Reshaping a minibinder against a fungal enoyl-CoA hydratase/isomerase

The target was an enoyl-CoA hydratase/isomerase from the Eurotiomycetidae fungi, possibly a single domain of the full protein. Its binding site combined a largely hydrophobic strand, a neighbouring helix and nearby loops. Nothing was measured at the bench: all structures and effects on binding described here were computed.

Target sequence: MSKMRIPLQIPMASILYVPCHKRVKLVVFLTSTDGSKMLYTILDFPYPTIALLTGHTFGGACPFALCHDYRVMNSKRGFISMPPVNLGLHFDGIGALPRLKLGPKVARKMLLEAHRWTGKEALQDGIVDAIAEPEQMFDVSMDLAQKWAPKAKMGVYGTLRAELWGEAIKKFQRISYVHSRETSTAAKVKI

Starting minibinder, 64 residues: MLEESYEDDDGKRVHVYEDGDAAVIEMYEPGEDEPKIDIEVYVDNNEEGLRSIIDQAVRYWLNK

Backbone model:
């Protein structure tokens, strides 16, 4: 009996193209859902970025997934959903990425209805750019990275991205600043 | 310690090793001493994920 490969059990991986002399260089993060700092870093990254949505993409993982330029989602398992309306949660900026990156009806379904998309539904609704079975997600992501990496060559990729969703970048930059100050102030006061 | 080498019948190679906090995956065209593609993989307590990425990368290159 052939060994069955266990799919990735992380909420996502990030693939970032890094300019490198005479080769294609990629940096891959198998990341936790930690931190508004990563949201800003990904949104502001000057080169193509790809999220691999290998399992469930819930809550804070959803904004992190939306920060990437491209999303490849598991066709066999997992949902993407942002359910703050069900939880009584809000922070300034929570709607920026859905509004900027999704169609208005899809953004409504995400934020106001807390809809849970399978991979096939997410592809159909334009939330993700590709779906693949777990064993093919890396291949699809590698092909996307290599396809779009050349667009970084002329040095304006990040500037043009800022024209598309710089509003979200500014909101997340502001949120990160406030959180950092509060944490730092709390540490000093606690003394 | 991570140290793995793969080669197909055409001479394509994949070399996988640890370098600091990263697992590095280097993919070579036949007969070349410099990698065509270089991947640095950073993980946070996800050994199964790292193994899956390595296995997929090896398959990707050697089946391409």
């Amino acid at each position: 009996m052939s060994k069955m490969r266990i799919p990735l059990q992380i909420p996502m991986a990030s693939i970032l193209y890094v300019p490198c002399h005479k080769r294609v260089k990629l940096v891959v993060f198998l990341t936790s859902t930690d931190g508004s700092k990563m949201l800003y870093t990904i949104l502001d990254f000057p080169y193509p970025t790809i999220a691999l949505l290998t399992g469930h993409t819930f809550g804070g993982a959803c904004p992190f997934a939306l920060c990437h330029d491209y999303r490849v989602m598991n066709s066999k398992r997992g949902f993407i959903s942002m359910p703050p309306v069900n939880l009584g949660l809000h922070f300034d900026g929570i709607g920026a990425l859905p509004r900027l990156k999704l169609g208005p009806k899809v953004a409504r379904k995400m934020l106001l209805e807390a809809h849970r998309w399978t991979g096939k539904e997410a592809l159909q609704d334009g939330i993700v750019d590709a779906i693949a079975e777990p064993e093919q997600m890396f291949d699809v992501s590698m092909d996307l990275a290599q396809k779009w990496a050349p667009k970084a060559k002329m040095g304006v990729y990040g500037t043009l991205r800022a024209e598309l969703w710089g509003e979200a970048i500014k909101k997340f930059q502001r949120i990160s600043y406030v959180h950092s100050r509060e944490t730092s102030t709390a540490a000093k006061v606690k003394i | 310690m991570l140290e793995e080498s793969y080669e197909d019948d055409d001479g394509k190679r994949v070399h996988v090793y640890e370098d600091g906090d990263a697992a590095v995956i280097e993919m070579y065209e036949p007969g070349e001493d410099e990698p065509k593609i270089d991947i640095e993989v950073y993980v946070d307590n996800n050994e199964e994920g790292l193994r899956s990425i390595i296995d997929q990368a090896v398959r990707y290159w050697l089946n391409k």

The binder's fourth strand paired with the target strand running from Val24 to Leu30 through backbone hydrogen bonds. Its acidic side chains met the target's Arg23 and Lys25, while its helix lay against the target's Phe138 and Met142. Each variant was built from the best design so far, called the reference, and compared with it.

The first variant put phenylalanine in place of Ile37, on the binder's pairing strand, and ranked lower. Ile37 had rested against the target's Met142, whereas the variant could not be placed reliably on the target. Both side chains are hydrophobic, so the shape of the ring may have been the difficulty.

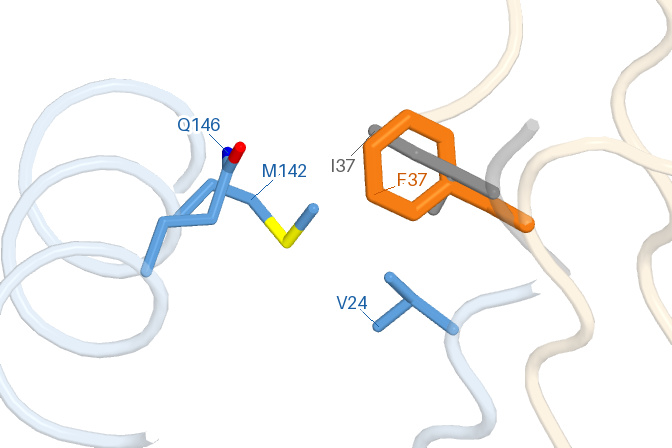
Phenylalanine (orange) in place of the binder's Ile37 (gray), with the target's Val24, Met142 and Gln146 in blue. Only one of the repeated predictions is pictured each time, with dashes for its possible hydrogen bonds; the text follows the consensus of the predictions, so the two can differ.

Tyrosine in place of Ile37, together with tryptophan in place of Glu48, was predicted to be damaging. Glu48, on the binder's helix, had made no lasting contact with the target, and the new complex was too uncertain to interpret. A ring at position 37 was again a suspect, though the two swaps could not be separated.

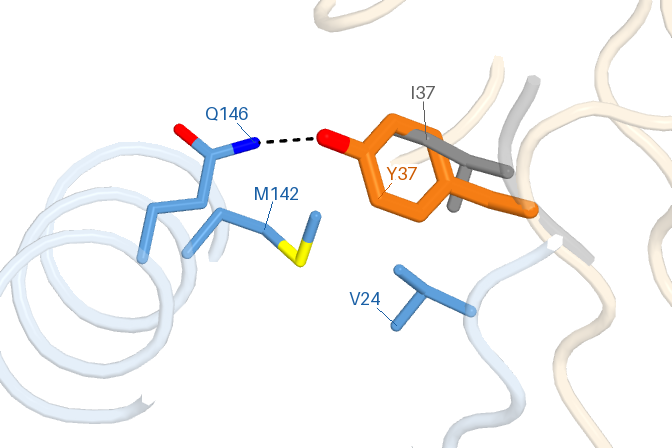
Tyrosine in place of the binder's Ile37, with the target's Val24, Met142 and Gln146.

Tryptophan in place of Ile37, on its own, gave a predicted loss. No dependable binding arrangement emerged. The largest aromatic side chain may have fitted poorly where isoleucine had met the target's Met142.

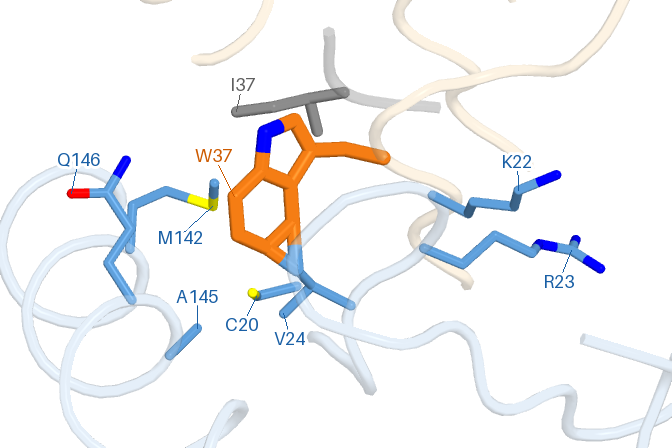
Tryptophan in place of the binder's Ile37, with target residues including Arg23, Val24, Met142 and Gln146.

Further along the strand, alanine in place of Val41 ranked lower. Valine had nestled against the target's Val28 and Leu30, but alanine only grazed Val28. The binder's Ile39 also lost contact with the target's Met142. Binder residues Asp38 and Glu40 now leaned on the target's Lys25, though Asp38 lost its salt bridge to it. Trimming one hydrophobic side chain seemed to unsettle its neighbours too.

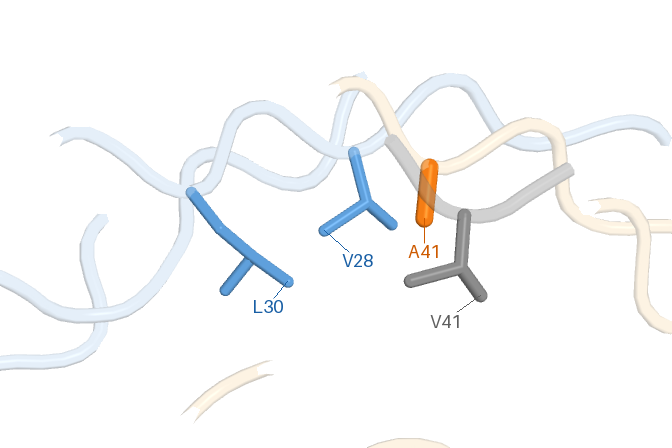
Alanine in place of the binder's Val41, with the target's Val28 and Leu30.

On the binder's helix, alanine in place of Gln56 and phenylalanine in place of Tyr60 were together predicted to be damaging. Gln56 had lain against the target's Phe138 and hydrogen-bonded to its backbone. Tyr60 had covered the target's Phe138, Asp139 and Met142 while hydrogen-bonding to Asp143 and Gln146. The variant's placement was uncertain, but both swaps removed hydrogen-bonding groups, a plausible cost.

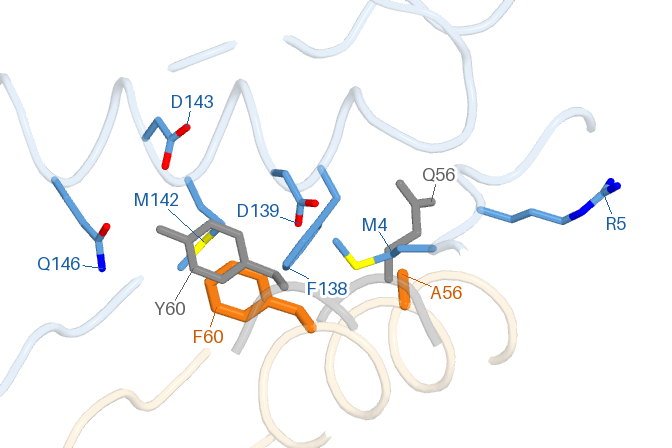
Phenylalanine in place of the binder's Tyr60 and alanine in place of its Gln56, with target residues including Phe138, Met142, Asp143 and Gln146.

A variant with tyrosine in place of Lys36 and asparagine in place of Asp55 ranked lower. Lys36 had bonded to the target's Val24 through its backbone, which tyrosine could in principle also do, and Asp55 on the helix had no consistent partner. With no trustworthy model of the new complex, the contacts left this result unexplained.

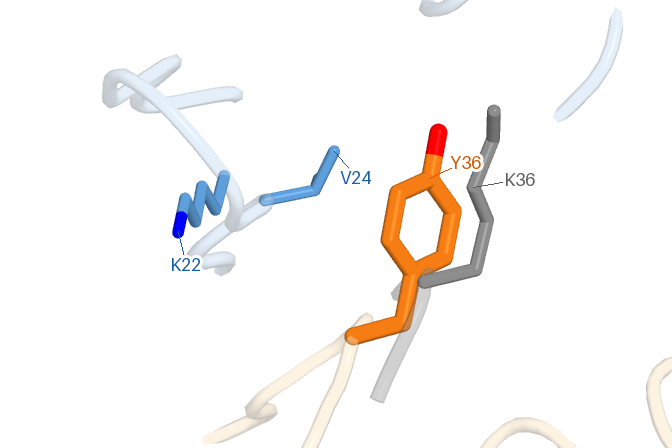
Tyrosine in place of the binder's Lys36, with the target's Lys22 and Val24.

Serine in place of Ile37 brought a predicted loss, and the binder's position was unresolved. A small polar side chain probably offered little to the target's Met142. Taken with the aromatic swaps, this suggested that position 37 needed both hydrophobic character and moderate size.

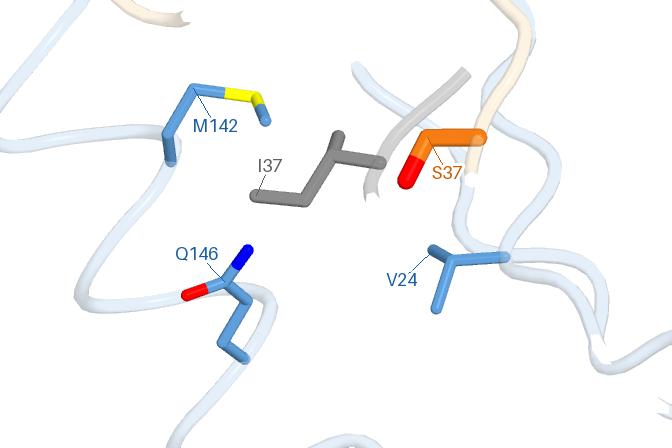
Serine in place of the binder's Ile37, with the target's Val24, Met142 and Gln146.

At the binder's C-terminus, leucine in place of Lys64 ranked lower. The lysine had only brushed the target's Asp143, and the variant found no convincing fit. Losing a positive charge near an acidic residue might have mattered, but so faint a contact explained little.

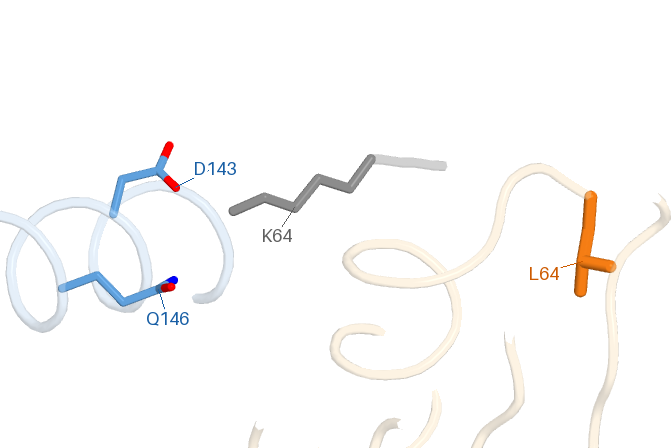
Leucine in place of the binder's Lys64, overlaid on the earlier design's pose, with the target's Asp143 and Gln146.

Glycine in place of Val41, combined with lysine in place of Gln56, was predicted to be damaging. The original residues had touched the target's Val28 and Leu30, and its Phe138, respectively; the new contacts could not be established. Glycine lacks a side chain and tends to destabilize strands, while lysine adds a charge, so either swap could have contributed.

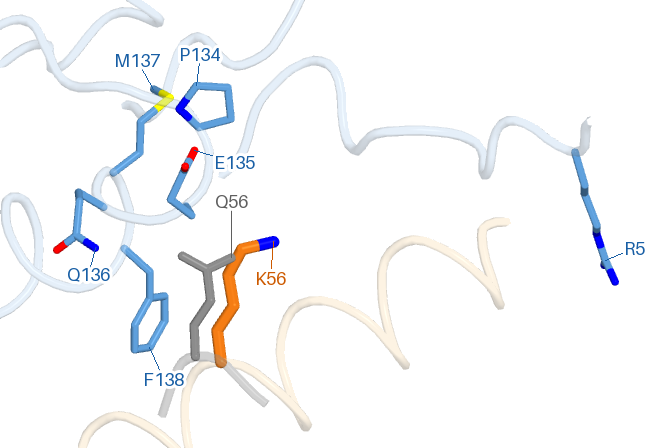
Lysine in place of the binder's Gln56, with target residues including Arg5, Glu135 and Phe138.

Glutamate in place of Ser5, combined with histidine in place of Tyr42, ranked higher and became the reference. Position 5, on the binder's first strand, had no stable target contact before or after. His42 kept tyrosine's backbone hydrogen bonds to the target's Val28 and Leu30 and its contact with Phe29, but no longer lay against Val27. These contacts did not account for the gain, and neither swap could be credited alone.

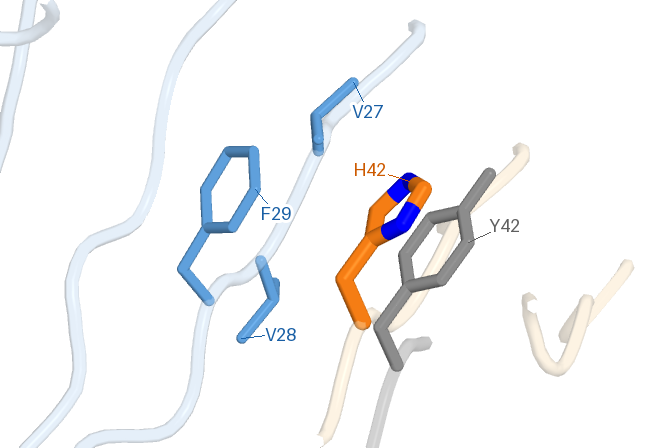
Histidine in place of the binder's Tyr42, with the target's Val27, Val28 and Phe29.

In the loop just past the pairing strand, alanine in place of Val43 produced a large predicted gain and was carried forward. Valine had pressed against the target's Leu30, which alanine hardly reached, and a salt bridge appeared between the binder's Asp55 and the target's Arg5. Less bulk at the strand's end may have let the whole binder settle more comfortably.

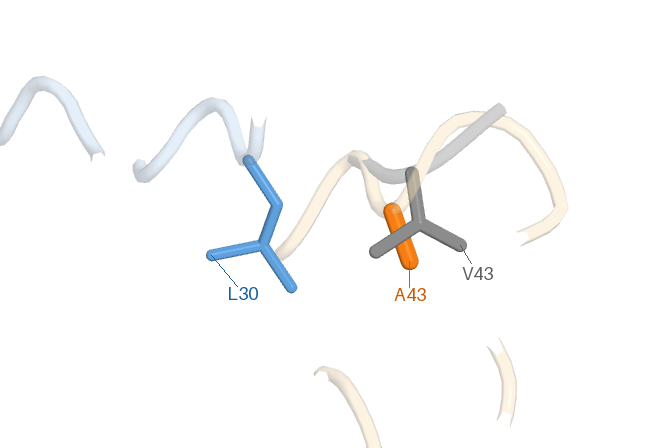
Alanine in place of the binder's Val43, with the target's Leu30.

Isoleucine in place of Ala43, along with lysine in place of Tyr60, ranked far lower than this new reference. The complex could not be modelled with confidence. One swap restored branched bulk where alanine had skimmed the target's Leu30, and the other removed the ring that had covered the target's Phe138 and Met142. Either or both could have been responsible.

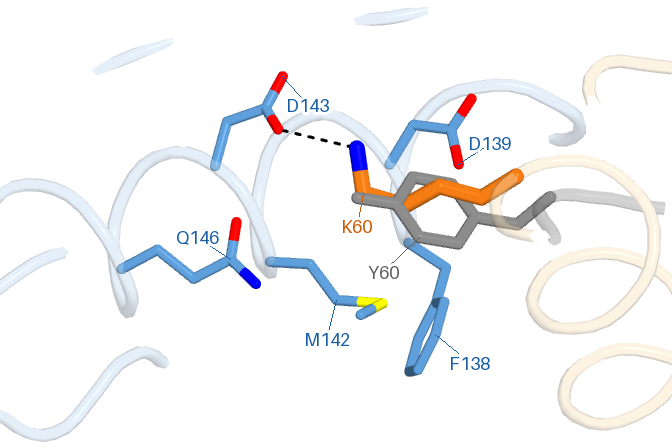
Lysine in place of the binder's Tyr60, with the target's Phe138, Asp139, Met142, Asp143 and Gln146.

Glycine in place of Asp38, midway along the pairing strand, caused a large predicted loss. The backbone hydrogen bonds to the target's Val24 and Leu26 survived, but the salt bridges to its Arg23 and Lys25 vanished. The binder shifted: its Glu34 and Asp55 lost salt bridges to the target's Arg23 and Arg5, respectively, and its Ile39 left the target's Val28. Backbone pairing alone was apparently not enough to hold the binder in position, although glycine's flexibility may have added to the cost.

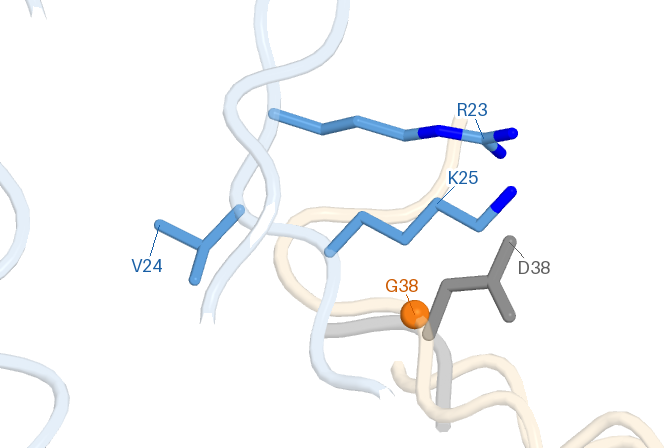
Glycine in place of the binder's Asp38, with the target's Arg23, Val24 and Lys25.

Two helix swaps, tryptophan in place of Arg51 and glutamate in place of Asp55, were predicted to be tolerated, ranking about level with the reference, and were not kept. Position 51 had no steady target partner in either form. Asp55 had formed a salt bridge with the target's Arg5, whereas Glu55 merely skimmed Arg5, Ile6 and Leu8. Bridges from the binder's Glu40 and Arg59 to the target's Lys25 and Asp139 also disappeared, suggesting that some charge pairs were dispensable.

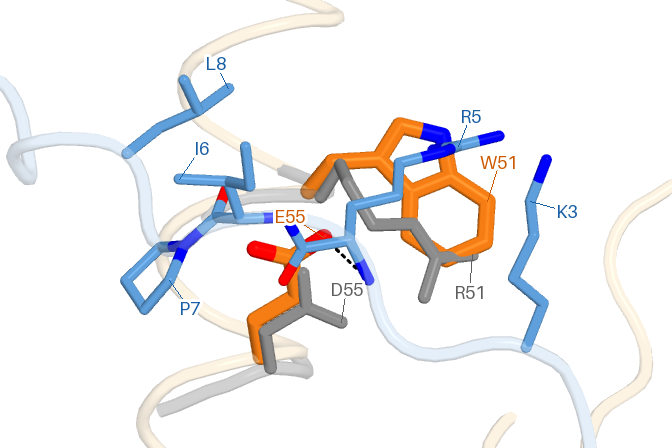
Glutamate in place of the binder's Asp55 and tryptophan in place of its Arg51, with target residues including Arg5, Ile6 and Leu8.

Valine in place of Pro35, just before the pairing strand, and leucine in place of Ile53, on the helix, were together predicted to be advantageous, and both were kept. Val35 lay against the target's Arg23, as proline had. Leu53 retained contact with the target's Ile10 but traded Leu30 and Phe138 for Val28. The binder's Glu34 and Asp55 lost their salt bridges, and its Asp38 stopped packing against the target's Arg23 while keeping the charge pair. Leucine may have fitted the hydrophobic surface better, or valine may have eased the backbone into the strand; neither was tried alone.

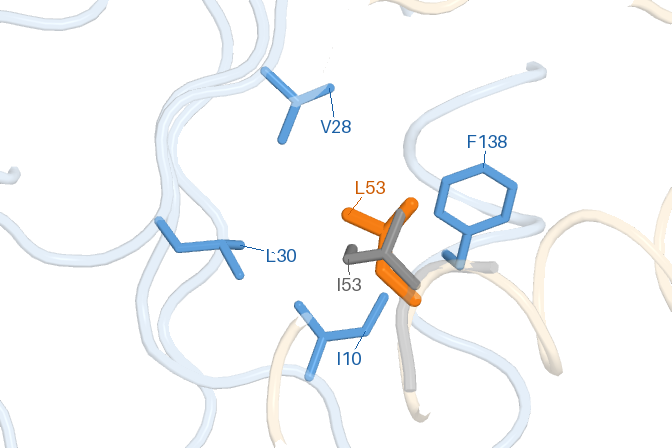
Leucine in place of the binder's Ile53, with the target's Ile10, Val28, Leu30 and Phe138.

That variant was the best overall, carrying Glu5, Val35, His42, Ala43 and Leu53. It ranked far higher than the starting design, and its interface was predicted with confidence.

Final sequence: MLEEEYEDDDGKRVHVYEDGDAAVIEMYEPGEDEVKIDIEVHADNNEEGLRSLIDQAVRYWLNK

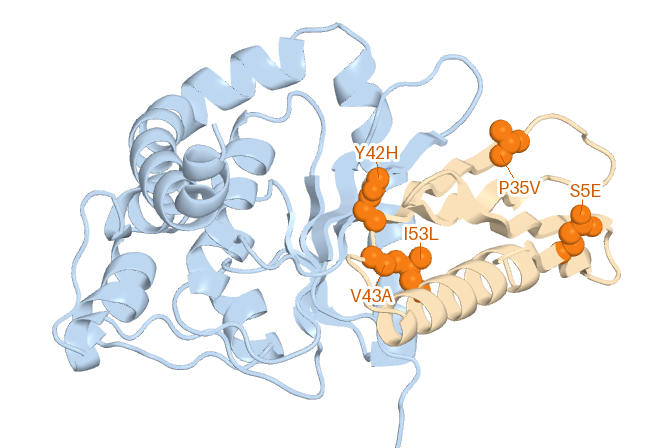
The whole final complex, with the target in pale blue, the binder in pale orange and the side chains that differ from the start as orange spheres.

Against this target, the predictions favored a binder strand whose backbone, at positions 36, 38, 40 and 42, paired with the target from Val24 to Leu30. That strand carried an acidic Asp38 facing the target's Arg23 and Lys25, and medium-sized hydrophobic side chains at 37 and 39 against the target's Met142, with a small alanine just beyond it at 43. On the binder's helix, the favored design had an aliphatic Leu53, a hydrogen-bonding Gln56 and a Tyr60 offering both ring and hydroxyl to the target helix, although these positions were only varied alongside others. The predictions argued against aromatic residues or serine at 37, shrinking Val41, branched bulk at 43 and, emphatically, glycine at 38.